Substitutions in a minibinder against calmodulin

The target was calmodulin from Cylindrotheca closterium.

Target sequence: MKVNEKEMQMTFSTYAKGGSIAAKDFNKVIRAVGLNPTEASAAELKKKSGGGACDFDAFKKVVVPEMEKAKDNVDKIIDSFSVFDQDGSGLIPVTEFRHVLCTMGEALSQEEMAEVMSEVEPADGKIDYREFSNMIFGDE

Starting binder sequence: FRWAEEAVEWAARTYAERLREEPGRKSPEEILDEVFEELWERSPASRKAAAFFKVASNFLSAEEVEELLRRRLARLRRQ

In silico complex, binder last:
């Protein structure tokens, strides 16, 4: 999901008083804008924002890089599928999709694969692997 | 597709607890594998979550998978 600064500012404003959010609200606001760090990372982000009351510019400087980092994780998955997209169409055959899932790490059992495939609806025997990856693992 | 909140919450909490209780005895990756195997066995409702997190763990580091777990849980709680 792309970072939408206007949407982020609107959400921030619902928690802000006088243009700033209280330190106690920091973790709540970062999660409201869609960032989902570990507890340790959340504490670090709070310190980087100044540790106290935080205006939107300070909030944005800390939050935007972390949101872009999360996108990189989904992009890694998409890149793994893209190796098998020979014509660059964004589509791969179901057989290649299954192959990628079985060869990129520990093999899934037949039952595990069935659970994954139950959420896939191929069109003409092909899968939009970017759509799949974002649907399952994206922030949206 | 809709993640089962109970499954995601249990996995995130259990992983974090075990990571703290067993420092240095098992790698974070070994702990995740055990957590997801147990998640699969917990109930039929948790099977999709377990399968998809196993897929994620094949592409991502344990730290990245933990972030994914917590992000998904926070999203589910906002709905």
């Amino acid at each position: 999901m792309k970072v939408n600064e206007k949407e982020m500012q609107m959400t921030f404003s619902t928690y802000a008083k006088g243009g700033s959010i209280a330190a106690k609200d920091f973790n709540k606001v970062i999660r409201a804008v869609g960032l989902n760090p570990t507890e340790a990372s959340a504490a670090e982000l709070k310190k980087k924002s100044g540790g106290g009351a935080c205006d939107f510019d300070a909030f944005k400087k800390v939050v935007v890089p972390e949101m872009e980092k999360a996108k990189d994780n989904v992009d890694k998955i998409i890149d793994s599928f893209s190796v098998f997209d020979q014509d660059g169409s964004g589509l791969i055959p179901v057989t290649e999709f299954r192959h990628v899932l079985c060869t990129m790490g520990e093999a899934l059992s037949q039952e595990e694969m069935a659970e994954v495939m139950s959420e896939v609806e191929p069109a003409d025997g092909k899968i939009d692997y970017r759509e799949f990856s974002n649907m399952i693992f994206g922030d949206e | 597709f809709r993640w089962a909140e109970e499954a995601v919450e249990w996995a995130a909490r259990t992983y974090a607890e075990r990571l703290r209780e067993e420092p240095g005895r098992k790698s974070p990756e070994e702990i995740l594998d055990e957590v997801f195997e147990e998640l699969w066995e917990r109930s039929p409702a948790s099977r999709k979550a377990a399968a998809f997190f196993k897929v994620a763990s094949n592409f991502l580091s344990a730290e990245e998978v933990e972030e994914l777990l917590r992000r998904r849980l926070a999203r589910l709680r906002r709905q």

Every structure here was modelled, and every statement about binding is a computed prediction rather than a measurement.

1. We begin with F1M, made on the starting binder, our reference until something outranked it. Phe1, in the binder's opening loop, lay against the target's Glu119 and Ile136. The variant ranked about the same and was not kept. Methionine held on to Glu119, traded Ile136 for Met135 and made a backbone hydrogen bond to Glu140, so gains and losses may have cancelled.

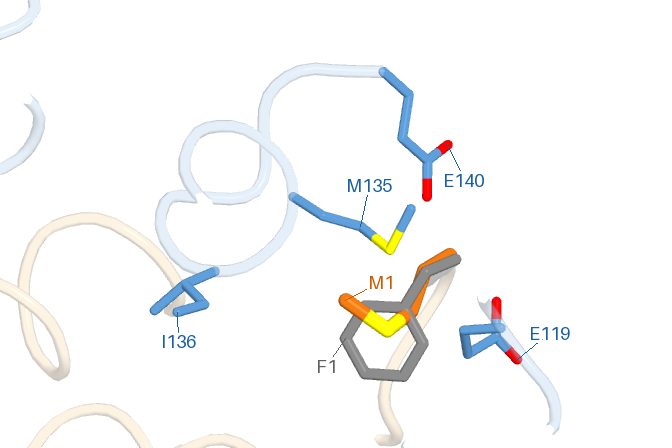
F1M near the target's Glu119, Met135, Ile136 and Glu140, with the old side chain gray, the new one orange and target residues blue. Here and below, any dashes link polar atoms that lie close in one sampled model; some don't hold up in repeat predictions, and the text doesn't count them.

2. Next came L60T, in the loop after binder helix 3, where leucine touched the target's Asn73, Lys76 and Ile77. Predicted binding was essentially unchanged, and the reference stood. Threonine hydrogen-bonded to Asn73 and Lys76 and reached Phe137, which perhaps offset losing Ile77.

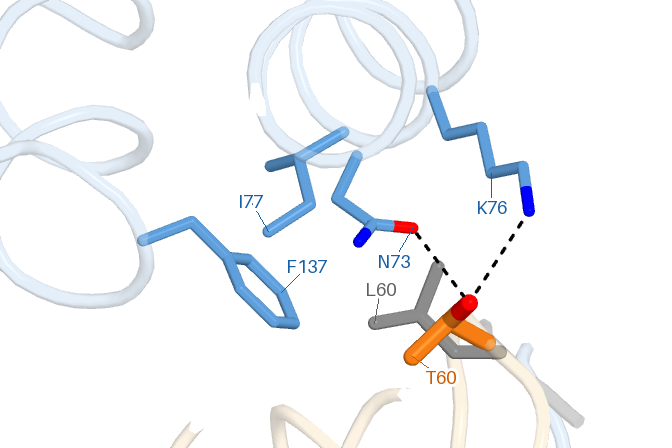
L60T with the target's Asn73, Lys76, Ile77 and Phe137.

3. E64A/R71E changed helix 4. Glu64 had touched the target's Asn73 and formed a salt bridge with Lys76, while Arg71 had paired with Asp139 and hydrogen-bonded to the Phe137 backbone. The ranking held level, so neither substitution was adopted. Ala64 only grazed Asn73, and Glu71 rested against Asn36. Apparently those salt bridges were dispensable here, or new contacts elsewhere compensated.

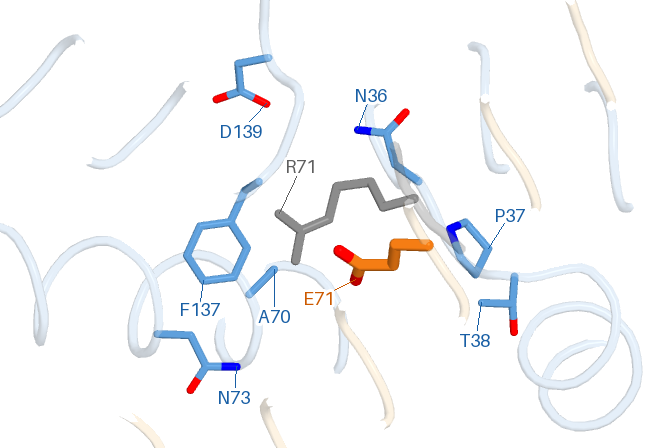
R71E among target residues including Asn36, Phe137 and Asp139.

4. L68R replaced a helix 4 leucine that sat against the target's Phe137. This design was far less likely to bind, by the model, and was dropped. Arginine still touched Phe137, and added backbone hydrogen bonds to Ala70 and Phe137 and a salt bridge with Asp139. Those probably could not repay the cost of putting a charge into a nonpolar contact.

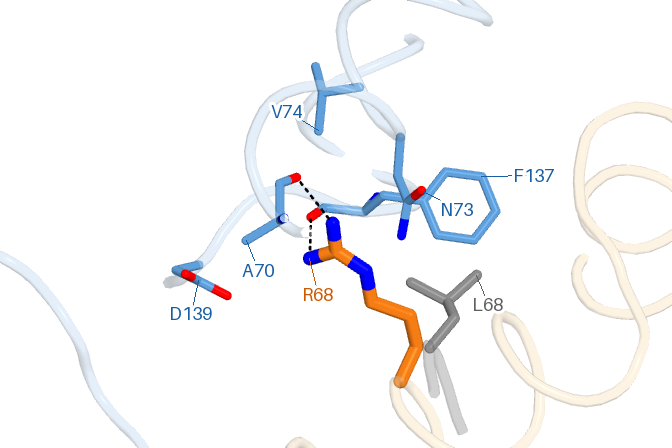
L68R with the target's Ala70, Asn73, Val74, Phe137 and Asp139.

5. In helix 2, W40Y altered a tryptophan spread across the target's Glu111, Glu112 and Glu115. It ranked worse, and tryptophan stayed. Tyrosine reached only Glu112, suggesting that the broader ring covered these glutamate side chains better.

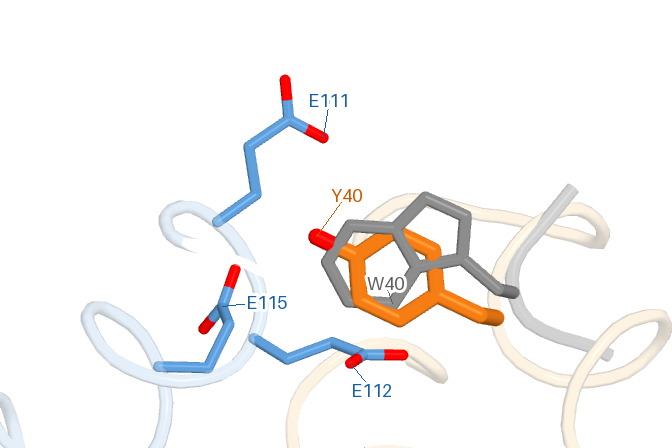
W40Y beside the target's Glu111, Glu112 and Glu115.

6. K54E reversed a charge in helix 3. The lysine had formed a salt bridge with the target's Glu112 and a hydrogen bond to the Ala107 backbone. The model predicted weaker binding, and the substitution was discarded. Glutamate touched Leu108 but lost both bonds and sat near Glu106 and Glu112, where repulsion was the likely penalty.

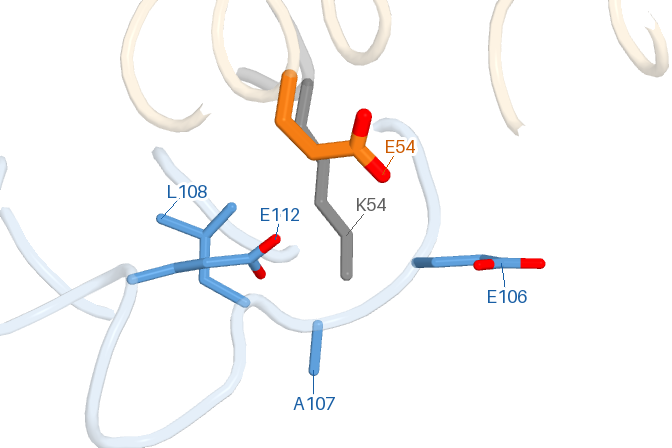
K54E with the target's Glu106, Ala107, Leu108 and Glu112.

7. Two residues earlier, F52K replaced a ring nestled among the target's Val116, Glu119, Phe132, Ile136 and Phe137. The result ranked worse than the reference, which stood. Lysine formed a salt bridge with Glu119 and touched Met135 and Ile136, but gave up Val116, Phe132 and Phe137. An ion pair seemed a poor exchange for filling this largely hydrophobic pocket.

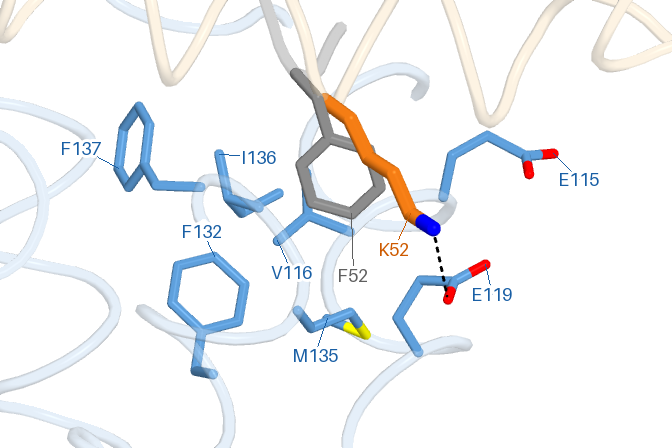
F52K among target residues including Val116, Glu119, Phe132, Ile136 and Phe137.

8. F36L changed a helix 2 residue that had no consistent contact with the target. It ranked better and became the reference. Leucine made no such contact either, but the binder's Phe53 now met the target's Phe137, and its Arg71 paired with Asp72. The binder's Arg70 also no longer sat near the like-charged target Arg31. The effect was presumably indirect, perhaps through how the binder's helices settled together.

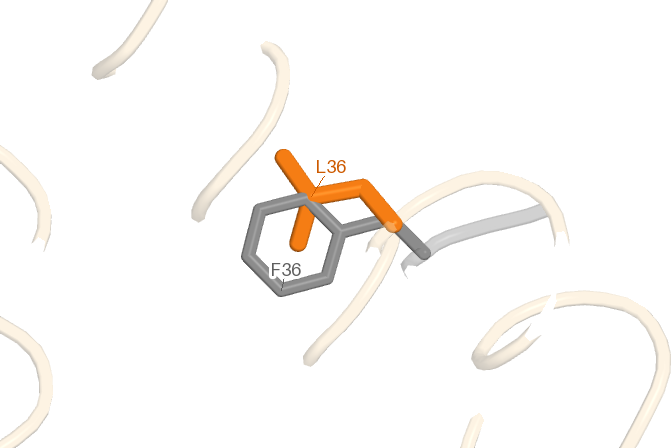
F36L, with no target residue close enough to be drawn.

9. With Leu36 in place, E67Q neutralized a helix 4 glutamate that hydrogen-bonded to the target's Asn73. Predicted binding was far weaker, so glutamate was retained. Glutamine kept that bond and also touched Pro37 and Thr38, while the binder's Arg71 lost its salt bridge with Asp72. These contacts did not readily explain so large a drop.

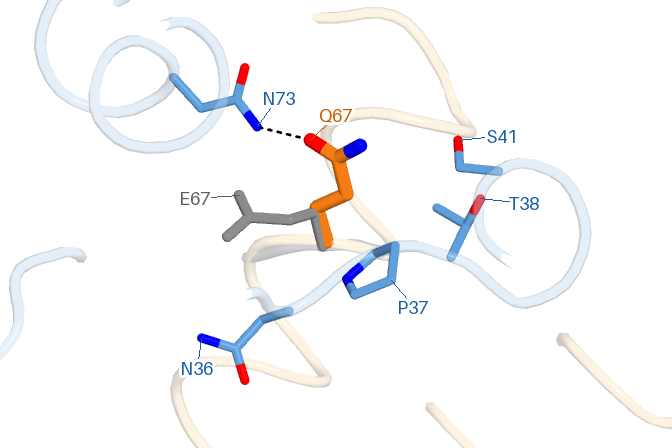
E67Q with the target's Asn36, Pro37, Thr38, Ser41 and Asn73.

10. F52M returned to the helix 3 phenylalanine in the pocket around the target's Val116, Phe132, Ile136 and Phe137. The variant was less likely to bind, by the model, and was set aside. Methionine preserved most contacts but missed Phe137. Taken with the lysine result, this suggested that the pocket preferred a broad, rigid ring to a flexible chain, charged or not.

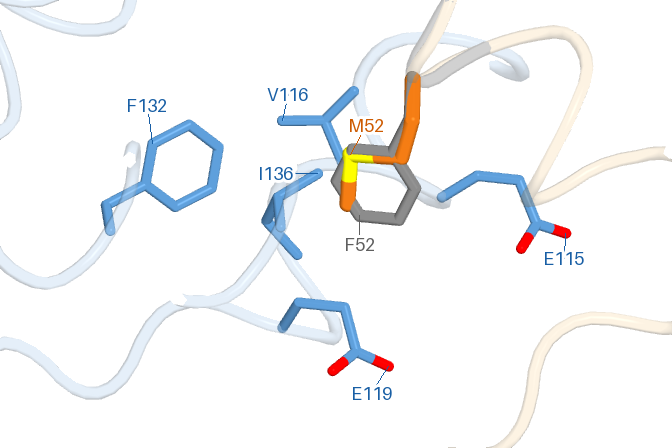
F52M with the target's Glu115, Val116, Glu119, Phe132 and Ile136.

11. F1M/W40F combined substitutions at the binder's Phe1, which touched the target's Glu119 and Ile136, and its Trp40, which covered Glu111, Glu112 and Glu115. Together they ranked worse and were not kept. Phe40 reached the same glutamates, Met1 swapped Ile136 for Met135, and the binder's Phe52 lost Phe137. This step could not tell us which substitution was responsible.

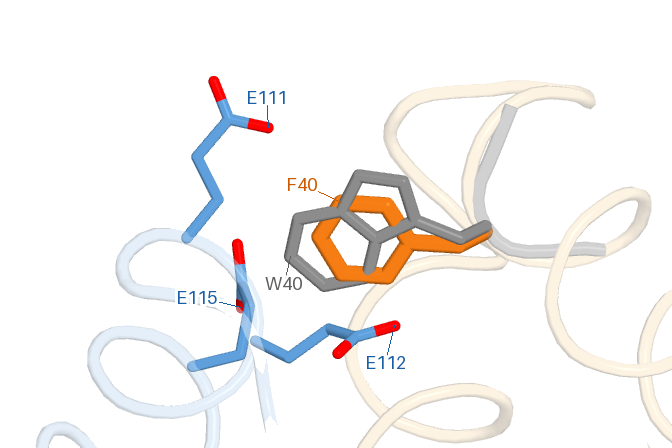
W40F against the target's Glu111, Glu112 and Glu115.

12. Then came N58W/E64Q. Asn58, in helix 3, had hydrogen-bonded to the backbone of the target's Met104 and Glu106, and Glu64 had touched Asn73 and paired with Lys76. The design ranked far worse, leaving the reference unchanged. Trp58 lay against Leu101, Met104 and Leu108 without the backbone bonds, and Gln64 hydrogen-bonded to Asn73 without the salt bridge. Since losing Glu64 had been tolerated in step 3, tryptophan was the likelier cause, though it was never tested alone.

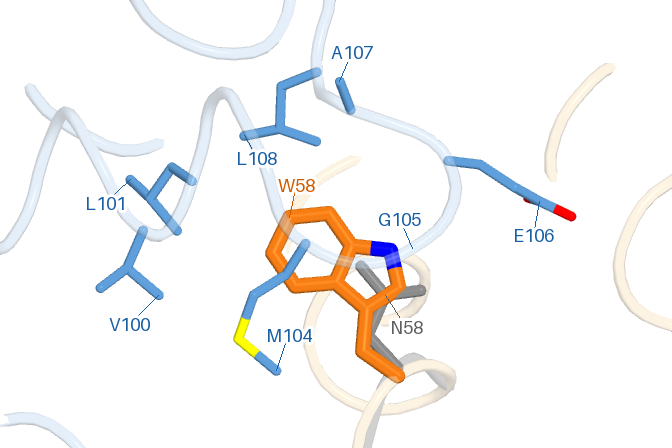
N58W among target residues including Leu101, Met104, Glu106 and Leu108.

13. F1M was now tried alone on the Leu36 reference, where Phe1 still touched the target's Glu119 and Ile136. This time the binder was predicted to bind more weakly, and phenylalanine stayed. Methionine kept both contacts and added Met135, but elsewhere the binder's Phe52 lost Phe137 and its Phe59 lost Leu101. Given step 1, the effect seemed to depend on the surrounding design, and Phe40 need not have caused the decline in step 11.

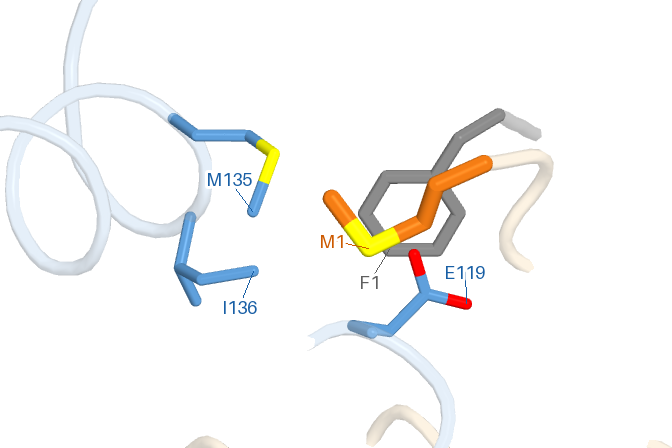
F1M with the target's Glu119, Met135 and Ile136.

14. F59M/R72Q changed helices 3 and 4. Phe59 had sat among the target's Ile77, Ser80, Phe81, Leu101 and Met104, and Arg72 had hydrogen-bonded to the backbone of Met135 and Ile136. The pair ranked better and was carried forward as the reference. Met59 kept the same neighbors except Leu101. Gln72 bonded to the backbone of Phe137 and Gly138, while the binder's Arg75 gained a bond to Ile136 and its Trp3 reached Phe137. A better fit around the target's tail may have helped, but neither substitution could be credited alone.

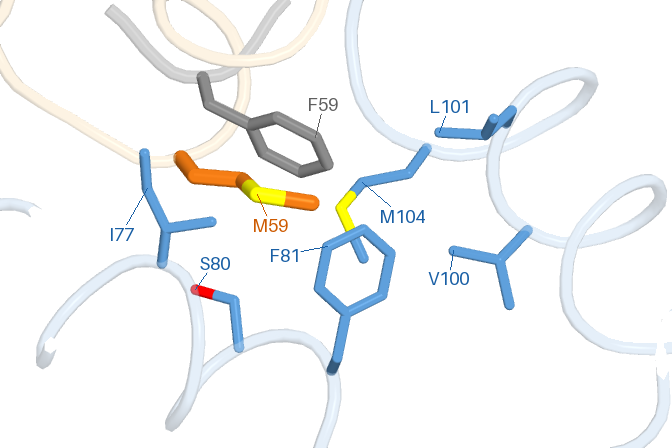
F59M with the target's Ile77, Ser80, Phe81, Val100, Leu101 and Met104.

15. K48L/R75I exchanged two positive residues for hydrophobic ones. Lys48, in helix 3, had formed salt bridges with the target's Glu115 and Glu119 and a hydrogen bond with Ser118. Arg75, in helix 4, had bonded to the backbone of Met135, Ile136 and Gly138. The model predicted weaker binding, and both were rejected. Leu48 merely brushed the lysine's former partners, and Ile75 touched only Asp139. Lost polar bonds probably explained the decline, though each site's share was unknown.

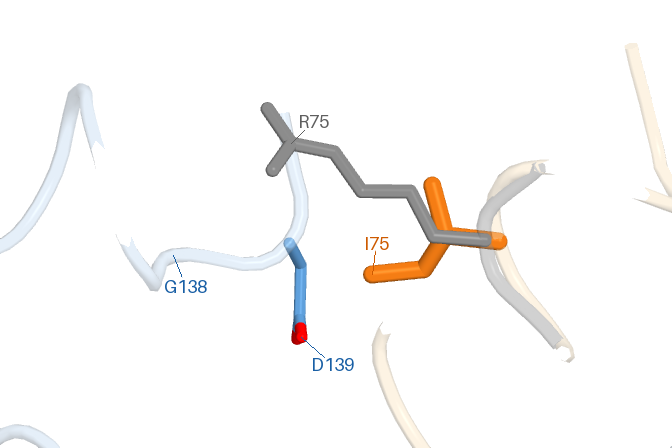
R75I beside the target's Gly138 and Asp139.

16. A51W enlarged a helix 3 alanine that touched the target's Glu112. The variant was far less likely to bind, by the model, and was not adopted. Tryptophan reached Leu101, Gly105, Glu106, Leu108 and Met113 and hydrogen-bonded to the Glu106 backbone, but the binder shifted on the target. The ring was probably too large for the original arrangement.

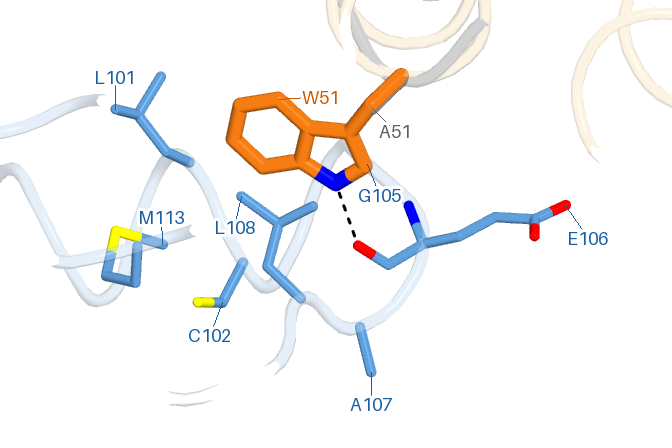
A51W among target residues including Leu101, Gly105, Glu106, Leu108 and Met113.

The best design was therefore the reference from step 14, carrying F36L/F59M/R72Q. It ranked far better than the start, with a confidently predicted interface.

Final binder sequence: FRWAEEAVEWAARTYAERLREEPGRKSPEEILDEVLEELWERSPASRKAAAFFKVASNMLSAEEVEELLRRQLARLRRQ

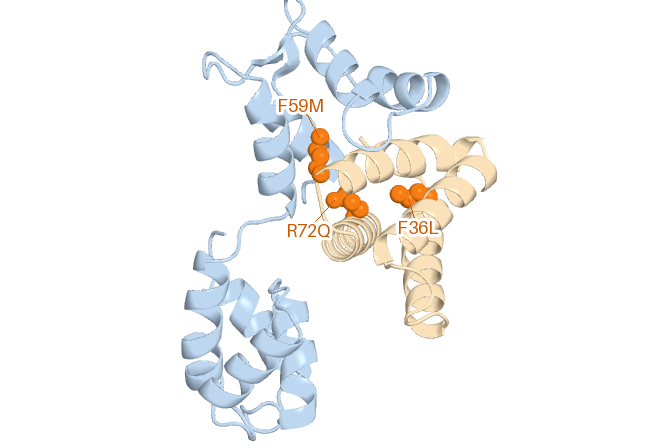
The final complex, with the target pale blue, the binder pale orange and the side chains that differ from the start as orange spheres.

So what did this target want? The predictions favored a nonpolar core on the binder: an aromatic ring at 52 in the pocket by the target's Val116, Phe132 and Ile136, and leucine at 68 against Phe137. Binder Val55 and Met59 completed that core, with Met59 facing the target's Ile77, Phe81 and Met104. Toward the acidic stretch from Glu111 to Glu119, the model favored the binder's broad Trp40, small Ala51 and positive Lys54, and probably Lys48.

Around the edges, the predictions favored keeping the binder's Phe1 and Glu67, along with leucine at 36, away from the interface. The best design also had hydrogen-bond donors at 58, 72 and 75 facing the target's backbone, although these were changed only in pairs. The things to avoid, by the model, were charges in the nonpolar core, an acid at 54, and bulk at 51 and probably 58, even when they brought new contacts.